Q: The target is a phosphohistidine phosphatase from Hyphomicrobiales: MRRLLLLRHAKTEPAAPTLEDRTRALIERGRKDAGKIGAYMETHALVPDRVVLSPAKRVQETWKYMASAFKRAPGATTSEQIYAATPHDVLAVILGTPAPAHSLLIVGHNPSLHEVALMLVASGDIDAREMLREKLPTAGLVIIDFAFDDWSKVHPQCGRLERFITPKTLEVGTR

The starting binder is a nanobody: EVQLVESGGGLVQAGGSLRLSCVASGITIENAVLAWYRQPPGNERDWVATIFGDLTWYADSVKGRFTVSRDNAKNTLYLQMNSLEPEDTATYYCWDILREIWGQGTLVTVSS

The two are predicted to dock like this:
Amino acid sequence: MRRLLLLRHAKTEPAAPTLEDRTRALIERGRKDAGKIGAYMETHALVPDRVVLSPAKRVQETWKYMASAFKRAPGATTSEQIYAATPHDVLAVILGTPAPAHSLLIVGHNPSLHEVALMLVASGDIDAREMLREKLPTAGLVIIDFAFDDWSKVHPQCGRLERFITPKTLEVGTR
Amino acid sequence: EVQLVESGGGLVQAGGSLRLSCVASGITIENAVLAWYRQPPGNERDWVATIFGDLTWYADSVKGRFTVSRDNAKNTLYLQMNSLEPEDTATYYCWDILREIWGQGTLVTVSS
């Protein structure tokens, strides 16, 4: 079994004409949401074996604040391939993941993360799948399980949506 | 409006070949995640093949016999079927995975 975790970066400051896109930072709500998702992952044994991050500041900060909640945070690799990615670029990272990694977290951007999640999921809780179809919000965490022992066998419609967690679902007390 | 229209089905003898087409309108197929499914008489739909960009995937039952491809200029998805067997008899559908849009289907009958 292999576990894919997809996380859209947390909430950012708005775009500005004088601000390079890569340098847009999280706002206070975004930093808090990243911490909440990190705490959830630690409490529910969801800390991944391997982490791949976009180079964007908003992704790097999302990881920083969520990883602070982990007792043993894994190392993270930054990949330019995840910045301004197509769904094909994201899928290439998944397919190229080494076999010893049993779980992979990718922190990145919409629309590519959302589209990859939708193309891979074929089963799972109906309500969670409907929520995911509607939106992948900032700091939304998608967990997809595959029956394969090799990331290179991942293909569209082969995954089960194990859970879908957002800051809103944590605020309502969803455990 | 997005539509997928299959064609090229028909009656063919075992060992023969057939090429199915799926013409898309309302979308550009180059970046779409497109699949072929088939429904044998009285059975559920089975996955056959998927194409996304330069990546292709096949069900074990068709590997080496079937090839999925696309022509971006014609906005058309193809399924080349070789070494056909009676068990390949089914209605074949194309499907846009992300848009969840199915074609009407084209019937393939393989006689023994």

How does it sit?

A: It covers a helical patch and a neighbouring loop. Numbering each chain sequentially, the binder's CDR2 residues F52, D54, L55 and W57 gather around the target's H88 and L91. The binder's V33, W47, T50, W57, W95 and I97 line the target loop at H155 to Q157. In CDR3, L98 rests on the target's L118 and M119, and E100 forms a salt bridge with its R133. All structures and outcomes here come from comparing computed interfaces, and none is measured.

Q: What is the expected effect of G to H at position 53 with I to M at position 97?

A: It is expected to diminish binding greatly. The binder's G53 only grazes the target's H88, and I97 lies against its Q157. The mutant has no reliable pose, so neither swap can be singled out.

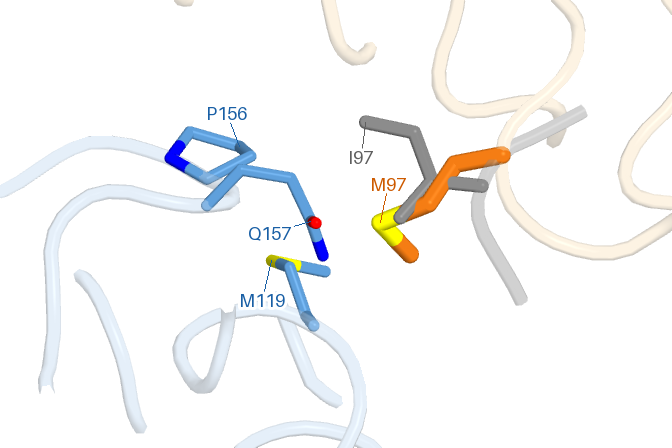
I to M at position 97 near the target's M119, P156 and Q157, with the old side chain gray, the new orange and target residues blue. In every panel, a dashed line is a polar contact in that particular model; the text follows the consensus of the predictions, so the two can differ.

Q: Were the binder to carry L to R at position 98, how would it fare?

A: Likely far worse than the running best, with no dependable pose. Leucine covers the target's hydrophobic L118 and M119, where a charge may be costly to bury.

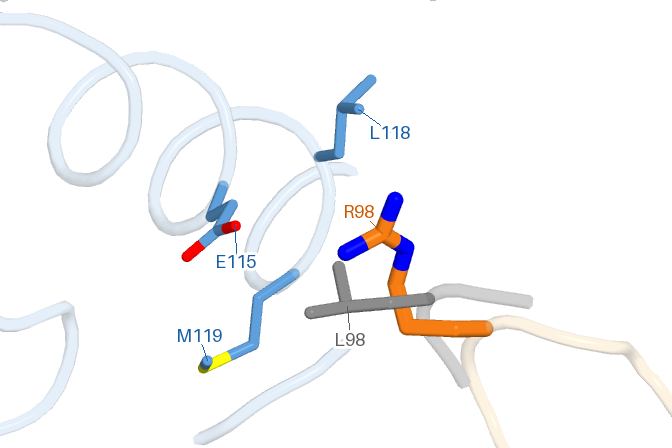
L to R at position 98 beside the target's E115, L118 and M119.

Q: What is the expected outcome of V to W at position 33 with T to K at position 50?

A: Probably much diminished binding. Both original side chains are small and touch the target's P156, with valine also reaching M119. Added bulk or charge could be why the model cannot place this mutant confidently.

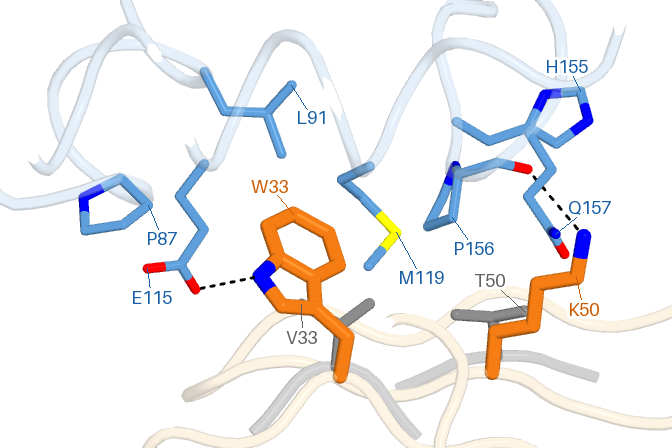
V to W at position 33 and T to K at position 50 near the target's M119 and P156.

Q: What should L to Y at position 55 do?

A: It is expected to enhance binding. Leucine touches only the target's H88, while tyrosine also reaches L91 and L95, suggesting that the ring covers more hydrophobic helix surface. This mutant becomes the running best.

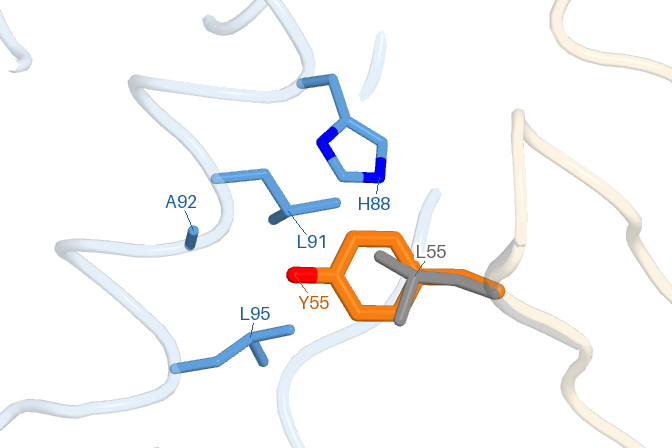
L to Y at position 55 with the target's H88, L91, A92 and L95.

Q: How would F to Q at position 52 with W to S at position 95 fare?

A: Likely far worse, and without a trustworthy pose. The binder's F52 nestles among the target's P87, H88, L91 and M119, and its W95 leans on Q157. Losing either ring could be responsible.

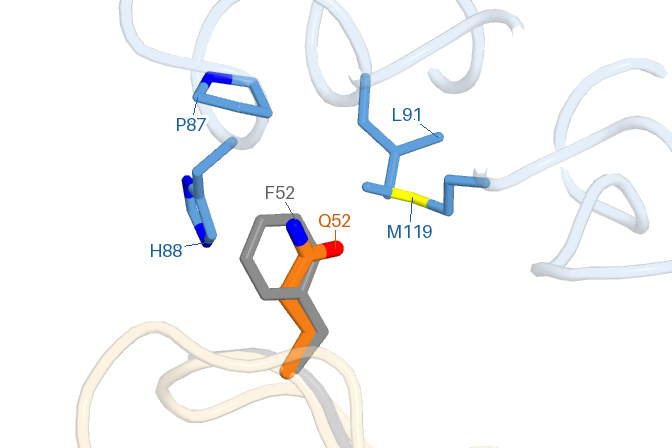
F to Q at position 52, overlaid on the earlier pose, with the target's P87, H88, L91 and M119.

Q: What outcome is expected from W to Y at position 57?

A: Probably much weaker binding, with no clear placement. Tryptophan sits against the target's loop at H155 and P156, and tyrosine's smaller ring may not fill the same space.

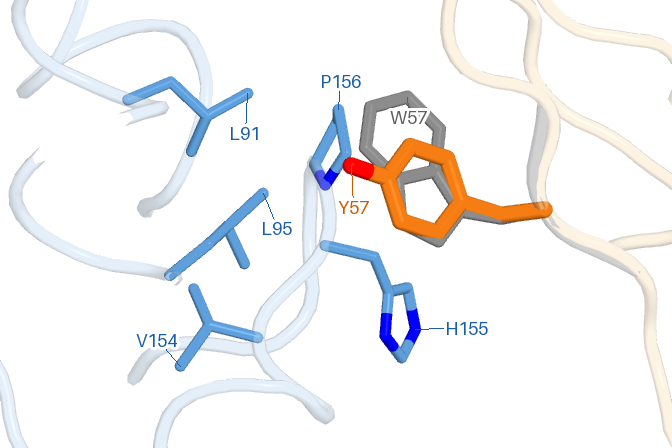
W to Y at position 57, overlaid on the earlier pose, near the target's L91, H155 and P156.

Q: What is the expected effect of G to L at position 53 with Y to L at position 55?

A: It is expected to diminish binding sharply. The binder's L53 presses on the target's H88, and W57 gains a hydrogen bond to the target's V154 backbone. However, position 55 loses the target's L95, and position 98 loses its touch on the target's E115. Undoing the tyrosine probably contributes, though the swaps are not separated.

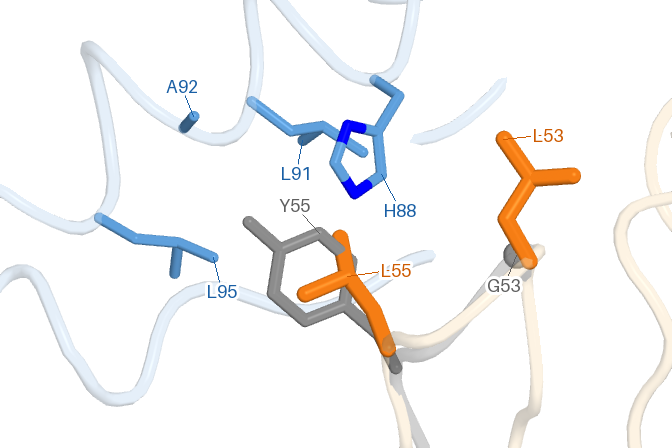
Y to L at position 55 and G to L at position 53 near the target's H88, L91 and L95.

Q: How would the binder fare with D to Y at position 54?

A: Likely worse than the running best. Aspartate hydrogen-bonds to the target's H88, whereas tyrosine merely rests against it. The polar pairing seems worth more than a ring here.

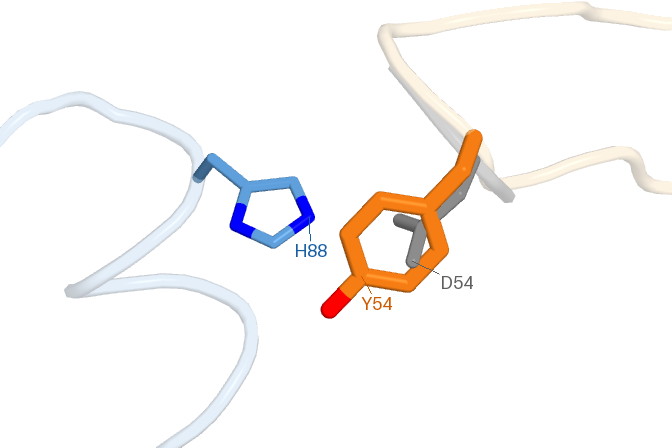
D to Y at position 54 beside the target's H88.

Q: What is the expected outcome of F to I at position 52?

A: Probably greatly diminished binding, with no settled pose. Isoleucine is still hydrophobic, so fitting among the target's P87, H88, L91 and M119 appears to take a flat ring.

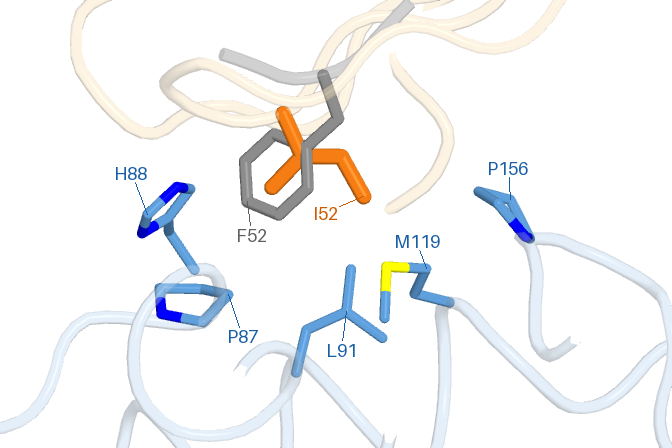
F to I at position 52 among the target's P87, H88, L91 and M119.

Q: What should I to M at position 97 do on its own?

A: It is expected to weaken binding greatly, again leaving no reliable pose. Isoleucine's branched shape may suit its place against the target's Q157 better than flexible methionine. This swap could account for the first mutant's result, leaving histidine at position 53 unjudged.

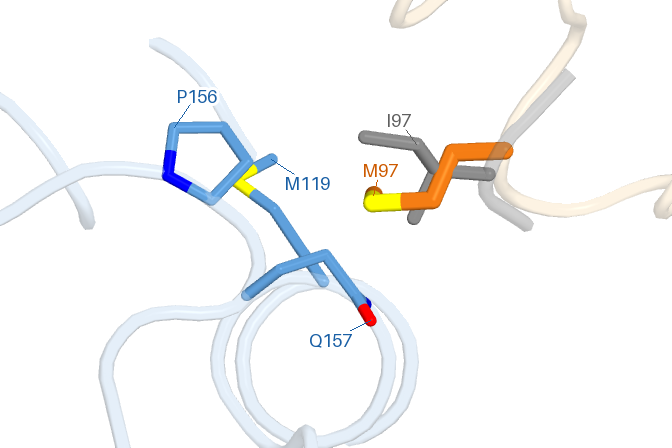
I to M at position 97 near the target's M119, P156 and Q157.

Q: Were the binder to carry Y to F at position 55, how would it compare?

A: Likely on par with the running best, which keeps tyrosine. Phenylalanine retains the target's H88, L91 and L95 and adds A92, while the binder's W57 hydrogen-bonds to the target's V154 backbone. The ring seems to matter more than the hydroxyl.

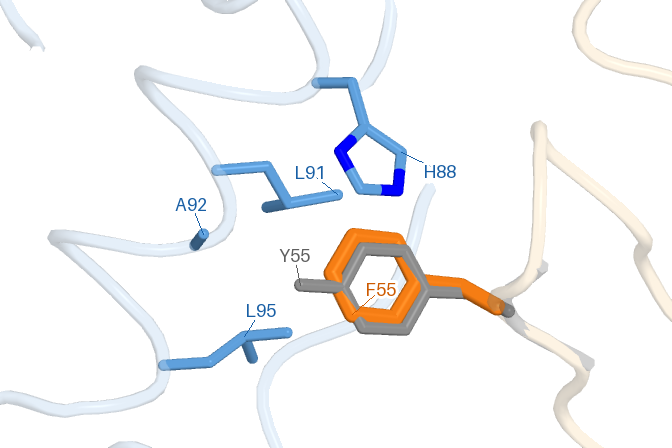
Y to F at position 55 with the target's H88, L91, A92 and L95.

Q: What outcome is expected from V to N at position 33?

A: Probably far weaker binding, and the pose becomes uncertain. Valine meets the target's nonpolar M119 and P156, which would offer asparagine's amide little to bond with.

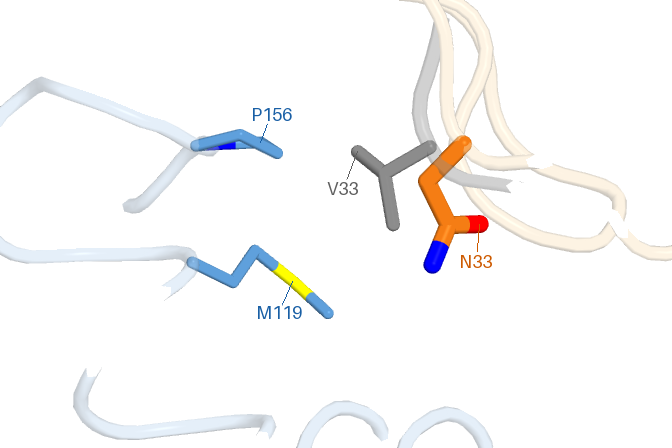
V to N at position 33, overlaid on the earlier pose, with the target's M119 and P156.

Q: What is the expected effect of I to L at position 97?

A: It is expected to diminish binding. Leucine keeps the target's Q157 and adds M119, but the binder's W47 and W95 lose the target's H155 and Q157, respectively. Moving the branch point may unsettle the fit along that loop.

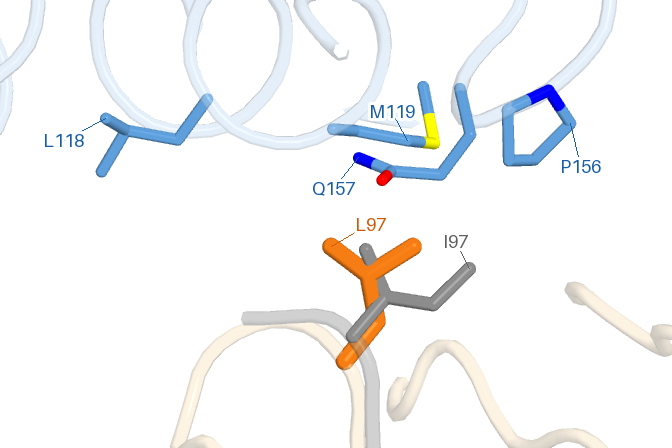
I to L at position 97 near the target's L118, M119, P156 and Q157.

Q: How would Y to S at position 55 with L to I at position 98 fare?

A: Likely far worse. Serine gives up the target's L91 and L95 and scarcely reaches H88. The binder also loses W47's contact with the target's H155 and D54's hydrogen bond to its H88. Isoleucine keeps the target's E115, L118 and M119, and its backbone hydrogen-bonds to R133. That points toward serine, without isolating it.

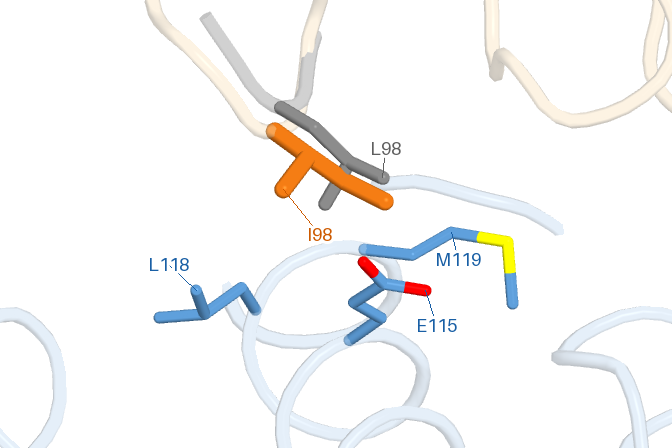
L to I at position 98 beside the target's E115, L118 and M119.

Q: What is the expected outcome of F to Y at position 52 with L to M at position 98?

A: Probably improved binding. Tyrosine keeps phenylalanine's contacts and adds a hydrogen bond to the target's H88 backbone, while methionine covers the same target residues as leucine. The binder's Y55 and W57 gain hydrogen bonds to the target's backbone at A92 and V154, respectively. Neither swap can take sole credit, and both join the running best.

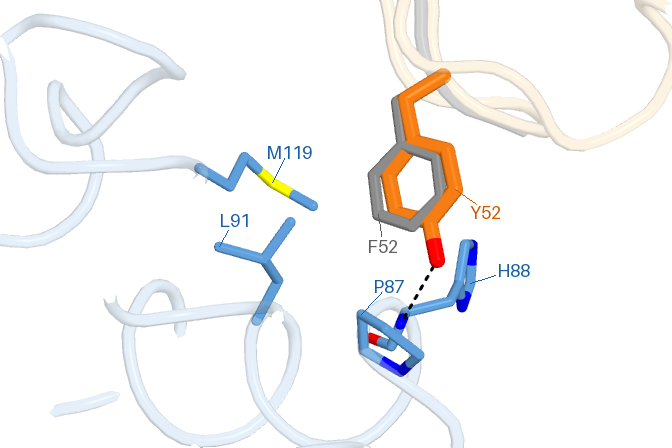
F to Y at position 52 among the target's P87, H88, L91 and M119.

Q: What should Y to K at position 52 do?

A: It is expected to diminish binding greatly, leaving no credible pose. Lysine would replace the ring and its bond to the target's H88 backbone with a charge in largely nonpolar surroundings, a plausible mismatch.

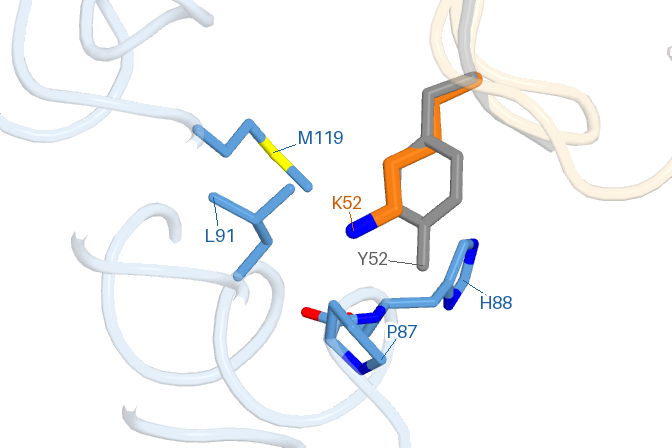
Y to K at position 52, overlaid on the earlier pose, with the target's P87, H88, L91 and M119.

Q: How would Y to F at position 55 fare in this background?

A: Likely on par with the running best, so tyrosine stays. Phenylalanine forfeits hydrogen bonds to the target's H88 and A92 backbone but lies against H88, L91, A92 and L95. Those bonds appear to add little overall.

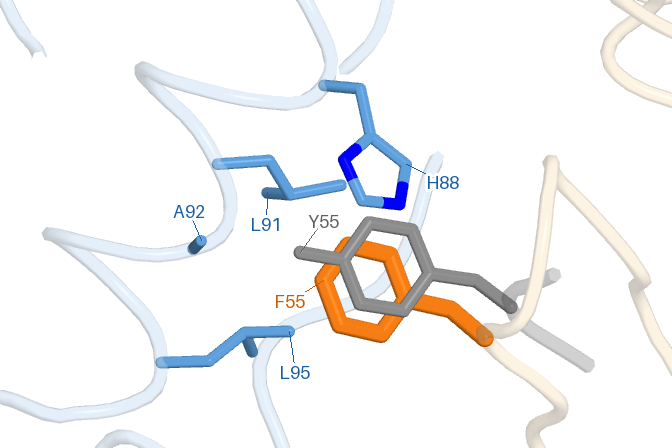
Y to F at position 55 with the target's H88, L91, A92 and L95.

Q: What outcome is expected from D to Q at position 54 with W to L at position 57?

A: Probably much diminished binding, with no dependable pose. Aspartate bonds to the target's H88, while tryptophan bonds to its V154 backbone and covers H155 and P156. Disturbing either could explain the drop.

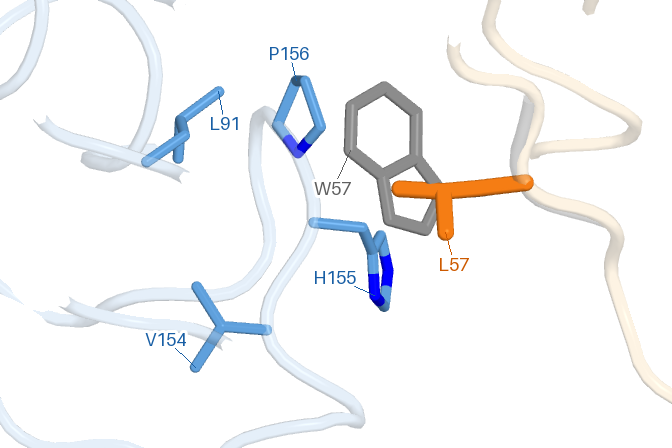
W to L at position 57, overlaid on the earlier pose, near the target's V154, H155 and P156.

Q: Which design comes out best overall?

A: The one with F to Y at position 52, L to Y at position 55 and L to M at position 98. It is predicted to bind far better than the start, with a confidently modelled interface: EVQLVESGGGLVQAGGSLRLSCVASGITIENAVLAWYRQPPGNERDWVATIYGDYTWYADSVKGRFTVSRDNAKNTLYLQMNSLEPEDTATYYCWDIMREIWGQGTLVTVSS

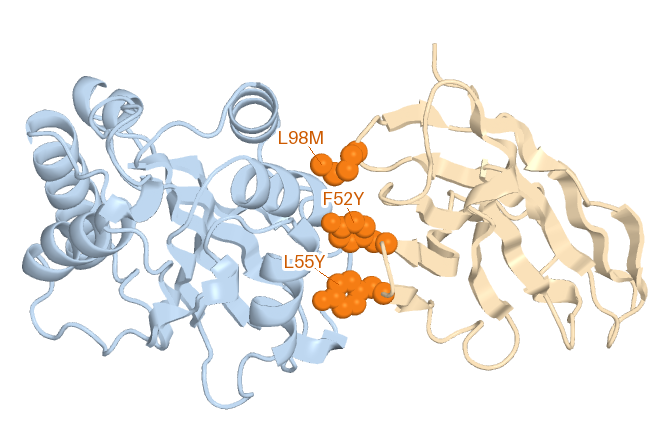
The final complex, with the target pale blue, the binder pale orange and the changed side chains as orange spheres.

Q: What does this target want from a binder?

A: Around the target's H88 and L91, the predictions favor aromatic rings at binder positions 52 and 55, with tyrosine and phenylalanine comparable at 55, and aspartate at 54 to bond with H88. Along the target's loop, they favor tryptophan at 57, valine at 33 and isoleucine at 97. Over its L118 and M119, they favor methionine or leucine at 98. The binder's W47, T50, W95 and E100 complete the interface, though none is varied alone. The predictions disfavor charges at 52 or 98, an amide at 33, losing the rings, and even conservative swaps at 57 or 97.